# Minibinder contacts with a DUF6930 domain

A loop phenylalanine stands out at the binding site of this target, a DUF6930 domain-containing protein from the Parcubacteria group. Both the structures and the binding effects described here come from computational prediction, not from experiment.

Target sequence: MTLLKQDNVCPLSVEVDIAPAFGFGLITDKKGQRPGVPYLLLAAENQTGFVVGQHLAYYEEMYHHLSDIMERILLESPMHLPHQFLIKQEITRRNLQPLARSLNIKIKKTSRLTAIAEARRALSRFTSRTVS

Starting binder, 92 residues: MSSEERVREAEDELESLLAEAESAPDEELEPLARQVFDAFHRFIILLRRSGGPDVSPFRKGDGPPEIYYQGPIFELVDRVRRARRRRRRRRR

Backbone model:
Amino acid sequence: MTLLKQDNVCPLSVEVDIAPAFGFGLITDKKGQRPGVPYLLLAAENQTGFVVGQHLAYYEEMYHHLSDIMERILLESPMHLPHQFLIKQEITRRNLQPLARSLNIKIKKTSRLTAIAEARRALSRFTSRTVS
Amino acid sequence: MSSEERVREAEDELESLLAEAESAPDEELEPLARQVFDAFHRFIILLRRSGGPDVSPFRKGDGPPEIYYQGPIFELVDRVRRARRRRRRRRR
Repeated sequence: MTLLKQDNVCPLSVEVDIAPAFGFGLITDKKGQRPGVPYLLLAAENQTGFVVGQHLAYYEEMYHHLSDIMERILLESPMHLPHQFLIKQEITRRNLQPLARSLNIKIKKTSRLTAIAEARRALSRFTSRTVS
Repeated sequence: MSSEERVREAEDELESLLAEAESAPDEELEPLARQVFDAFHRFIILLRRSGGPDVSPFRKGDGPPEIYYQGPIFELVDRVRRARRRRRRRRR
């Protein structure tokens, strides 16, 4: 059974970014509701642009549960666990740190998230022009 | 073998795995989904390395291959999730 321990895969990087979701039209102003702008988390594999997952939540909820959200995304993914997360913002790094430590995934801060940018452009075309 | 032939072979493998997955039983779905992702990953890497800006062979659907194949992969992932839920109910 040594093959399981020698089953090498290409080391993967997952880009993770969180931004306001203005184009999704998710704002409500009802009494007792959570008013404000929802945020969209995108996780995308760095080399292919594969959207590993996405999640919609209000700002505080998103960051408070970020490690749990990303864990679910990774568990539901067909992708092997990434070697590292790529992120832009310190708040993302801080709130992802518990999961990264738990799974032995490195976090690298970077100024550019190329796969995220491509995914956003693709999503913008579909959500603004066609109703799914 | 030329780079175009390698790209074509990689795409054929991806499509073959997707076709196999369409009728696969629950216990085969998770390994197949991983193989599909690996084939997709290799195909896209080869495609991006194989030429200039417009080498992509779009014969099948809307948009570039990075987008076109994600739909079928997402559908397969949904099937894996459902199979996992069925397995949990049987075992705990």

That phenylalanine is target F50, which binder F37 and F40 approach from helix 2, and binder Q70, I73 and F74 from helix 3. Each variant is built on and compared with the template, the best design at that point. Edits always refer to binder residues.

## Helix 2 and the target loops

H41R vs. the template: stronger predicted binding. The histidine rests against target C10, L12 and T48 and hydrogen-bonds to Q47. Arginine gives up that bond but still touches L12 and T48, while bonding to the backbone of C10 and P11 and forming a salt bridge with target E45. Its long, positively charged side chain seems well matched to a site offering both backbone carbonyls and an acid. H41R enters the template.

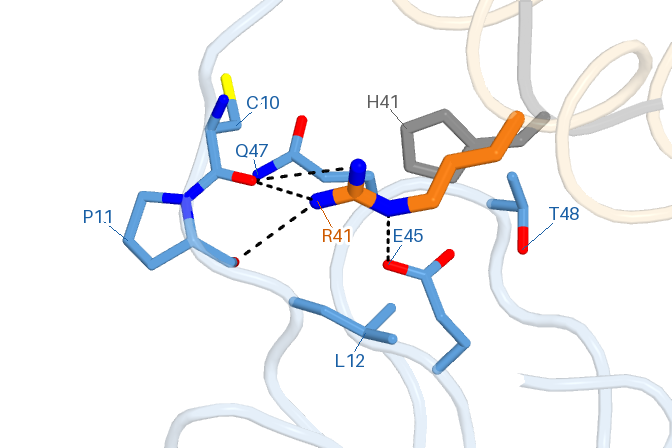
H41R near target C10, P11, L12 and E45, with the old side chain in gray, the new one in orange and target residues in blue. Only one of the repeated predictions is pictured each time, with dashes for its possible hydrogen bonds; the text goes by what most predictions agree on, which may be fewer bonds.

The F37N variant is predicted to bind the target far less avidly than the template. The phenyl ring lies against target E45, F50, P78 and M79, whereas the asparagine variant cannot be placed reliably on the target. A small amide is presumably a poor cover for this mostly nonpolar patch. F37 stays.

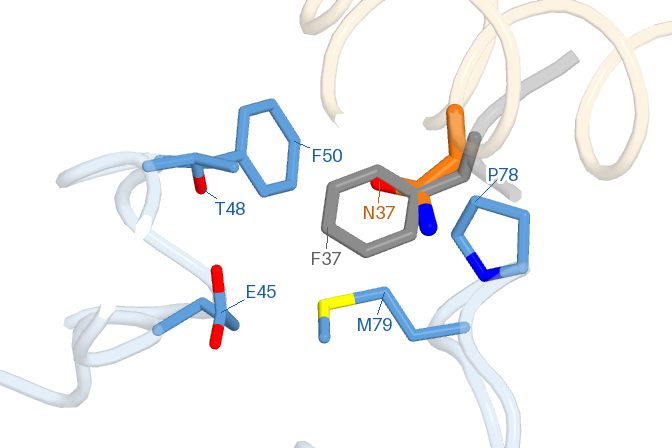
F37N with target E45, F50, P78 and M79.

R34K has essentially no effect on predicted binding. Both side chains lean on target H80, and lysine adds a hydrogen bond to the backbone of M79. That bond brings no evident benefit, and the template keeps R34.

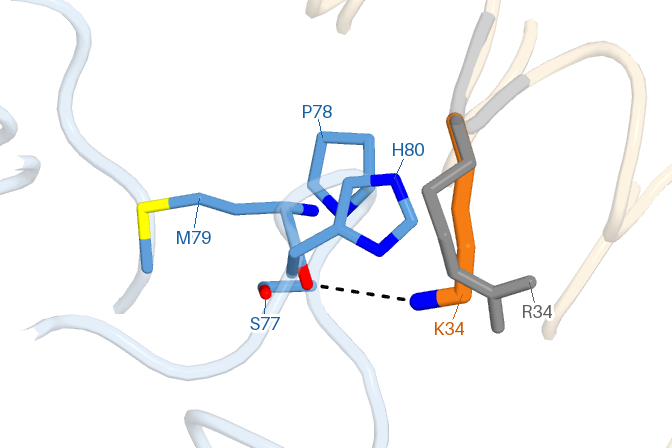
R34K beside target M79 and H80.

Relative to the template, F37M+D38T+I45Y is expected to bind much worse. The edits replace the ring next to target F50, an aspartate bonded to target H80 and an isoleucine touching target Q47. No dependable complex emerges, so the loss cannot be traced to any one of them. None is kept.

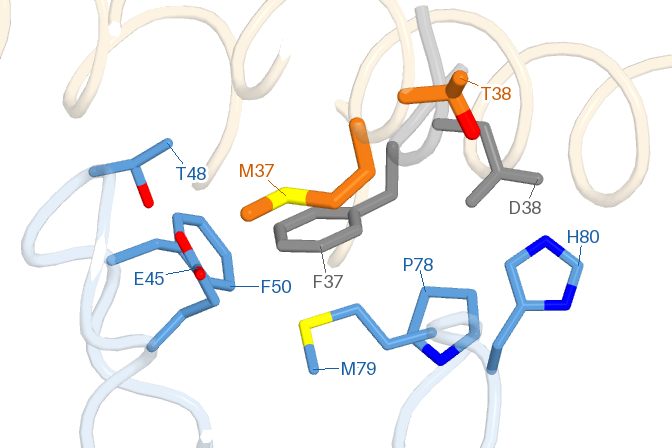
F37M and D38T with target F50, P78, M79 and H80.

In the modelled complex, the R41F variant binds far less favorably than the template. Its position on the target is uncertain, but a phenyl ring can supply neither the salt bridge to target E45 nor the side-chain hydrogen bonds to C10 and P11. Bulk alone appears insufficient here, and R41 remains.

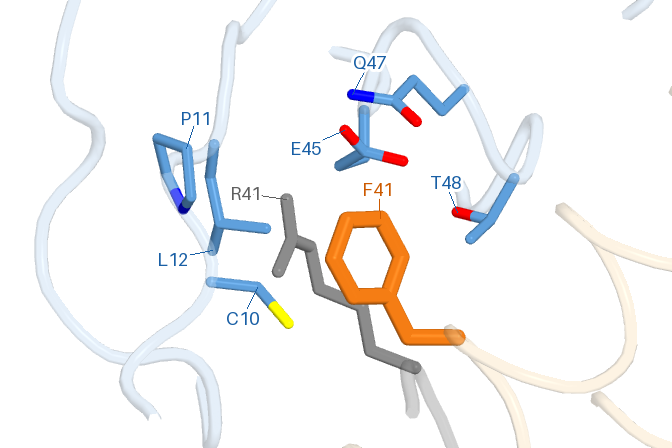
R41F with target C10, P11, L12 and E45.

For F40P+R41M+R49E, predicted binding is much weaker than that of the template, and no trustworthy binding mode is found. Proline removes a ring from target T48 and F50 and may distort helix 2. Methionine lacks the polar tip of R41, and glutamate replaces an arginine bonded to the backbone of target D7. Any of these could contribute, and the set is dropped.

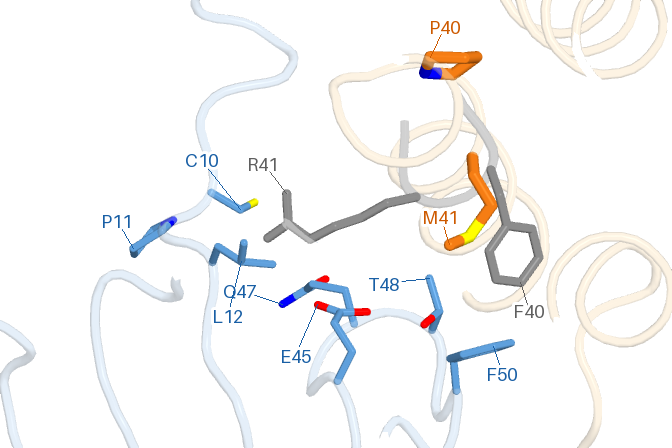
R41M and F40P, laid onto the earlier design's pose, near target E45, T48 and F50.

F40L vs. the template: much weaker predicted binding. The phenylalanine contacts target T48 and F50, and without it the model settles on no convincing arrangement. Leucine is hydrophobic and favors helices, which suggests that the size or flat face of the ring is what matters. F40 is retained.

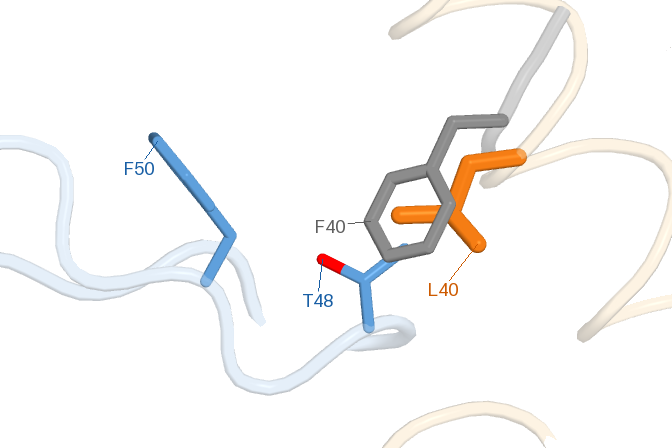
F40L next to target T48 and F50.

## The margins and center of the helix 2 face

The D38V+I45A+L46S variant is expected to bind far less avidly than the template. Valine loses the hydrogen bond to target H80, alanine only grazes target Q47, and position 46 makes no lasting target contact as either leucine or serine. The binder shifts, picking up contacts near the target's N terminus while R41 no longer lies against target E45. Lost contacts or a less stable helix 2 could be responsible, and the template is unchanged.

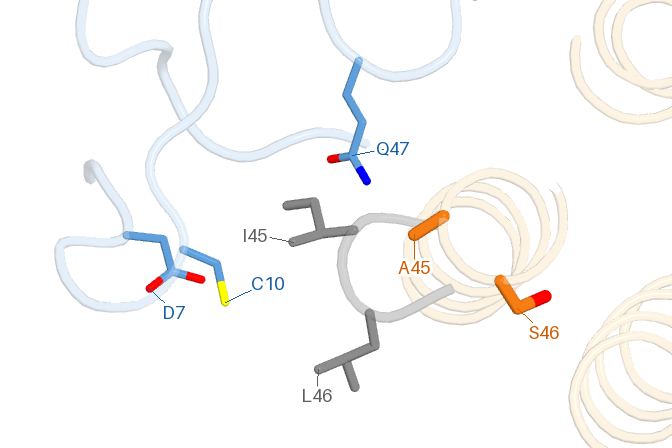
I45A and L46S with target D7, C10 and Q47.

A33L sharply weakens predicted binding. Alanine just brushes target P78, and the leucine variant yields no reliable complex. There may be too little room for a larger side chain, although the contacts do not establish this. A33 stays.

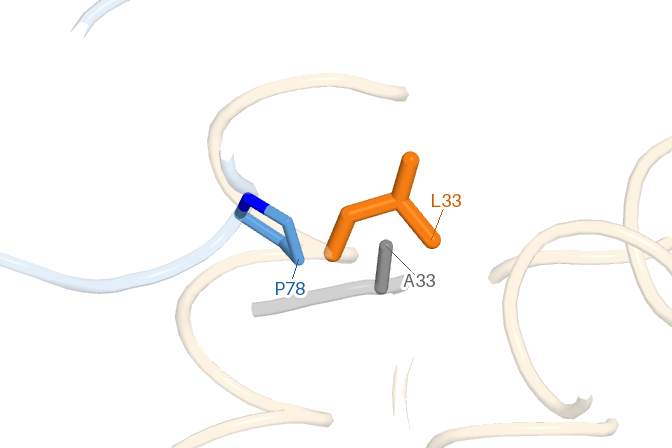
A33L beside target P78.

Relative to the template, F37Y+R42K+R84M is predicted to bind about the same. Tyrosine preserves the ring contacts with target F50, P78 and M79 and adds hydrogen bonds to E45 and T48. Lysine is no longer held near the like charge of target K5 as R42 is, while methionine forfeits a bond to the backbone of target L75. Gains and losses may cancel, or all may be small. The edits are not adopted.

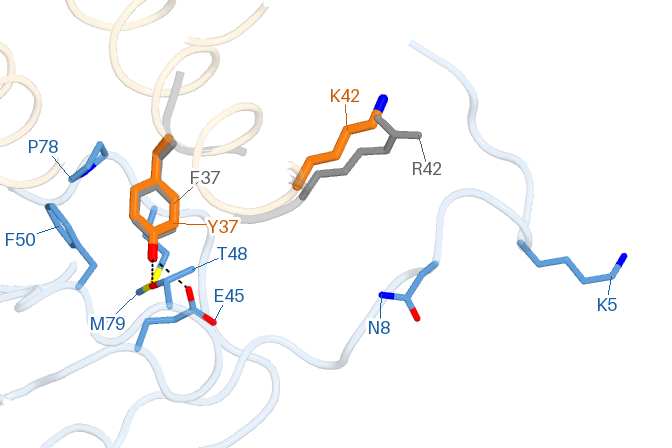
F37Y and R42K with target K5, E45, T48, F50 and P78.

In simulations, the F37W variant is predicted to bind less favorably than the template. Tryptophan retains the phenylalanine's partners and also reaches target L12, but binder R41 no longer rests against target E45, and binder R34 parts from target H80. The larger ring may disturb its neighbors, so extra contact need not mean a better fit. F37 is kept.

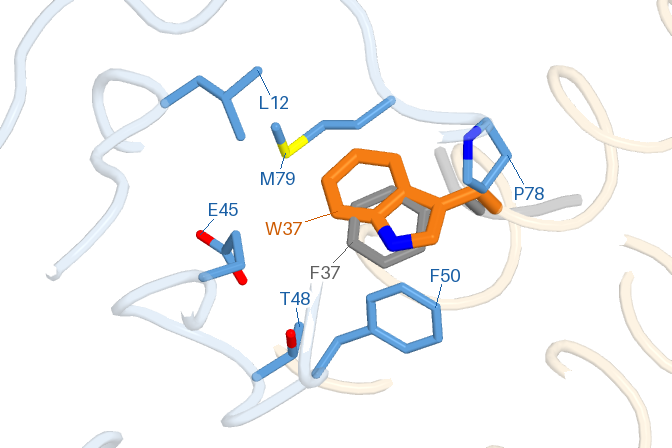
F37W among target L12, E45, F50, P78 and M79.

The R34H variant is assessed next, and its computed binding is stronger than that of the template. Histidine maintains the contact with target H80, and also lies against P78 and hydrogen-bonds to its backbone. Since lysine gains a backbone bond without benefit, the advantage plausibly comes from how the compact ring fits against P78. R34H is carried forward.

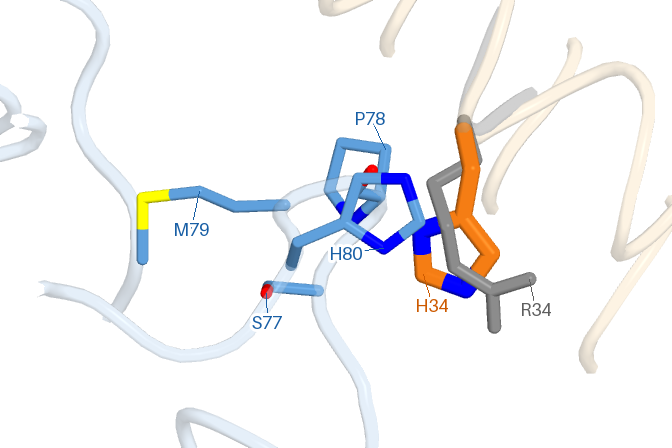
R34H beside target P78 and H80.

## Helix 3 and the ring contacts around target F50

F74L+R81F+R84Y vs. the template: weaker predicted binding. Leucine loses touch with target F50. F81, replacing an arginine that only skims target E76, reaches F50 and P78, while Y84 trades the backbone bond to target L75 for one to S77 and lies along E76 to P78. The binder moves, and its F37 and F40 lose contact with target E45 and T48, respectively. The new contacts seem not to repay this disruption, and the edits are discarded.

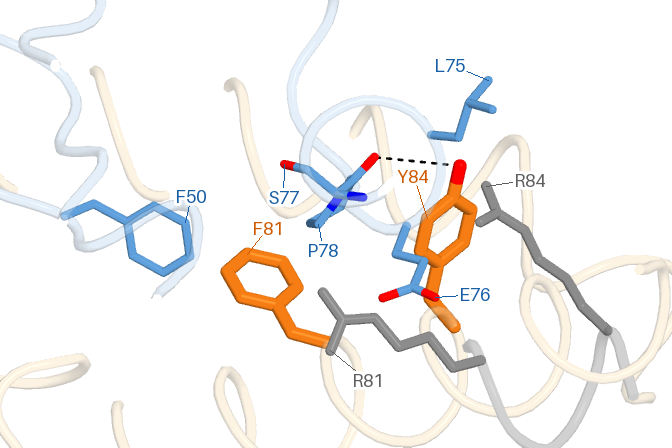
R84Y and R81F, with the old binder laid onto the new pose, near target F50, E76, S77 and P78.

The G61E+E66N+V77M variant is predicted to bind more avidly than the template. E66 makes only marginal contact with the target, whereas asparagine hydrogen-bonds to the backbone of target T48 and to E118. Methionine extends the valine's contact with target P78 to S77, and loop position 61 engages the target in neither form. Binder R48 also gains a salt bridge with target E118. This comparison cannot apportion the credit, and all three edits enter the template.

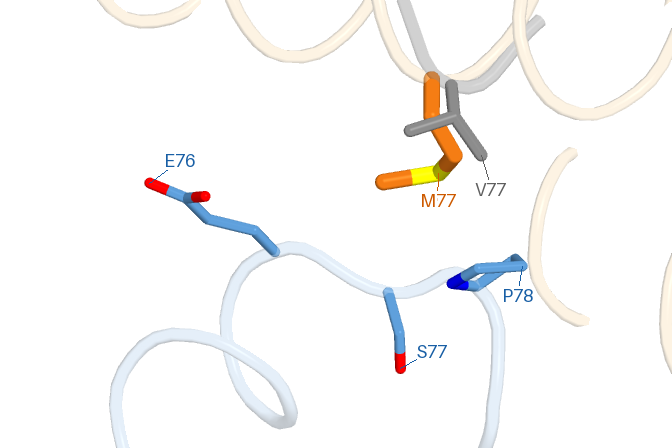
V77M with target E76, S77 and P78.

F37L+F40W+F74L greatly weakens predicted binding. All three new side chains still touch target F50, but the binder is displaced. Its N66 loses the bond to target E118, and its Q70 loses both F50 and the backbone bond to target G49. Hydrophobic contact with F50 is apparently not enough when the surrounding shapes change. The three phenylalanines remain.

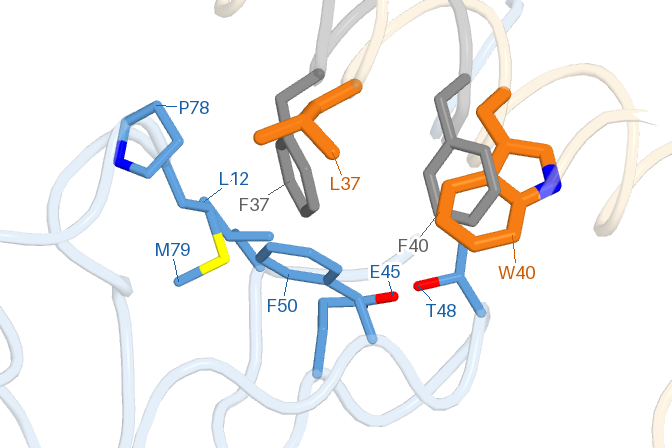
F37L and F40W with target T48, F50, P78 and M79.

Relative to the template, N66E is expected to bind worse. Restoring glutamate removes the hydrogen bonds to target T48 and E118, and may bring two negative charges close together. This single reversal supports a contribution from N66, while leaving the roles of E61 and M77 open. N66 is retained.

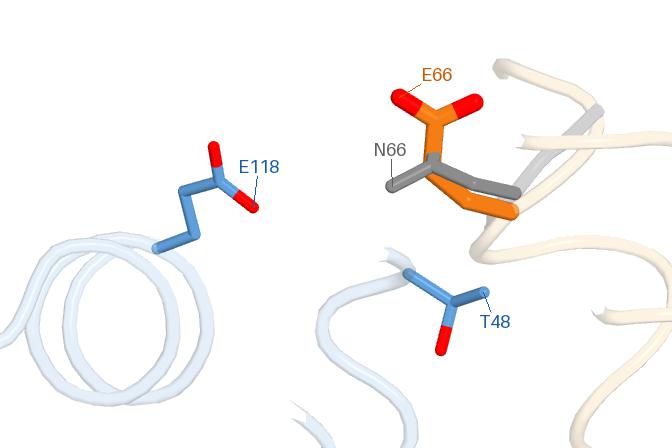
N66E near target T48 and E118.

## The assembled interface

The best design carries R34H+H41R+G61E+E66N+V77M. It is predicted to bind far better than the starting design, and its interface is modelled with confidence.

Final binder: MSSEERVREAEDELESLLAEAESAPDEELEPLAHQVFDAFRRFIILLRRSGGPDVSPFRKEDGPPNIYYQGPIFELMDRVRRARRRRRRRRR

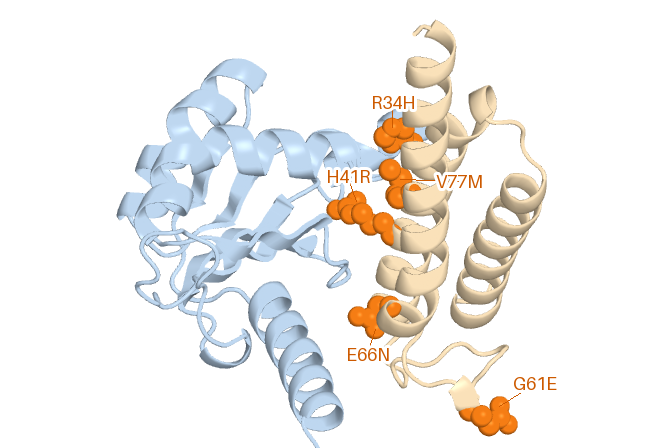
The whole final complex, with the target in pale blue, the binder in pale orange and side chains that differ from the start as orange spheres.

The predictions favor a closely fitted aromatic core around target F50, with phenylalanine at binder positions 37 and 40. Tyrosine at 37 appears tolerable, though it is seen only alongside other edits. Binder Q70, I73 and F74 complete this core, but their individual importance is untested.

Around the core, the predictions favor arginine at binder position 41 for target E45 and the C10 and P11 backbone, histidine at 34 for target P78 and H80, and a neutral amide at 66 for target T48 and E118. Methionine at 77 is compatible with this arrangement. They disfavor asparagine or tryptophan at 37, leucine at 33 or 40, phenylalanine at 41 and glutamate at 66, and they caution against adding contacts at the cost of displacing the core.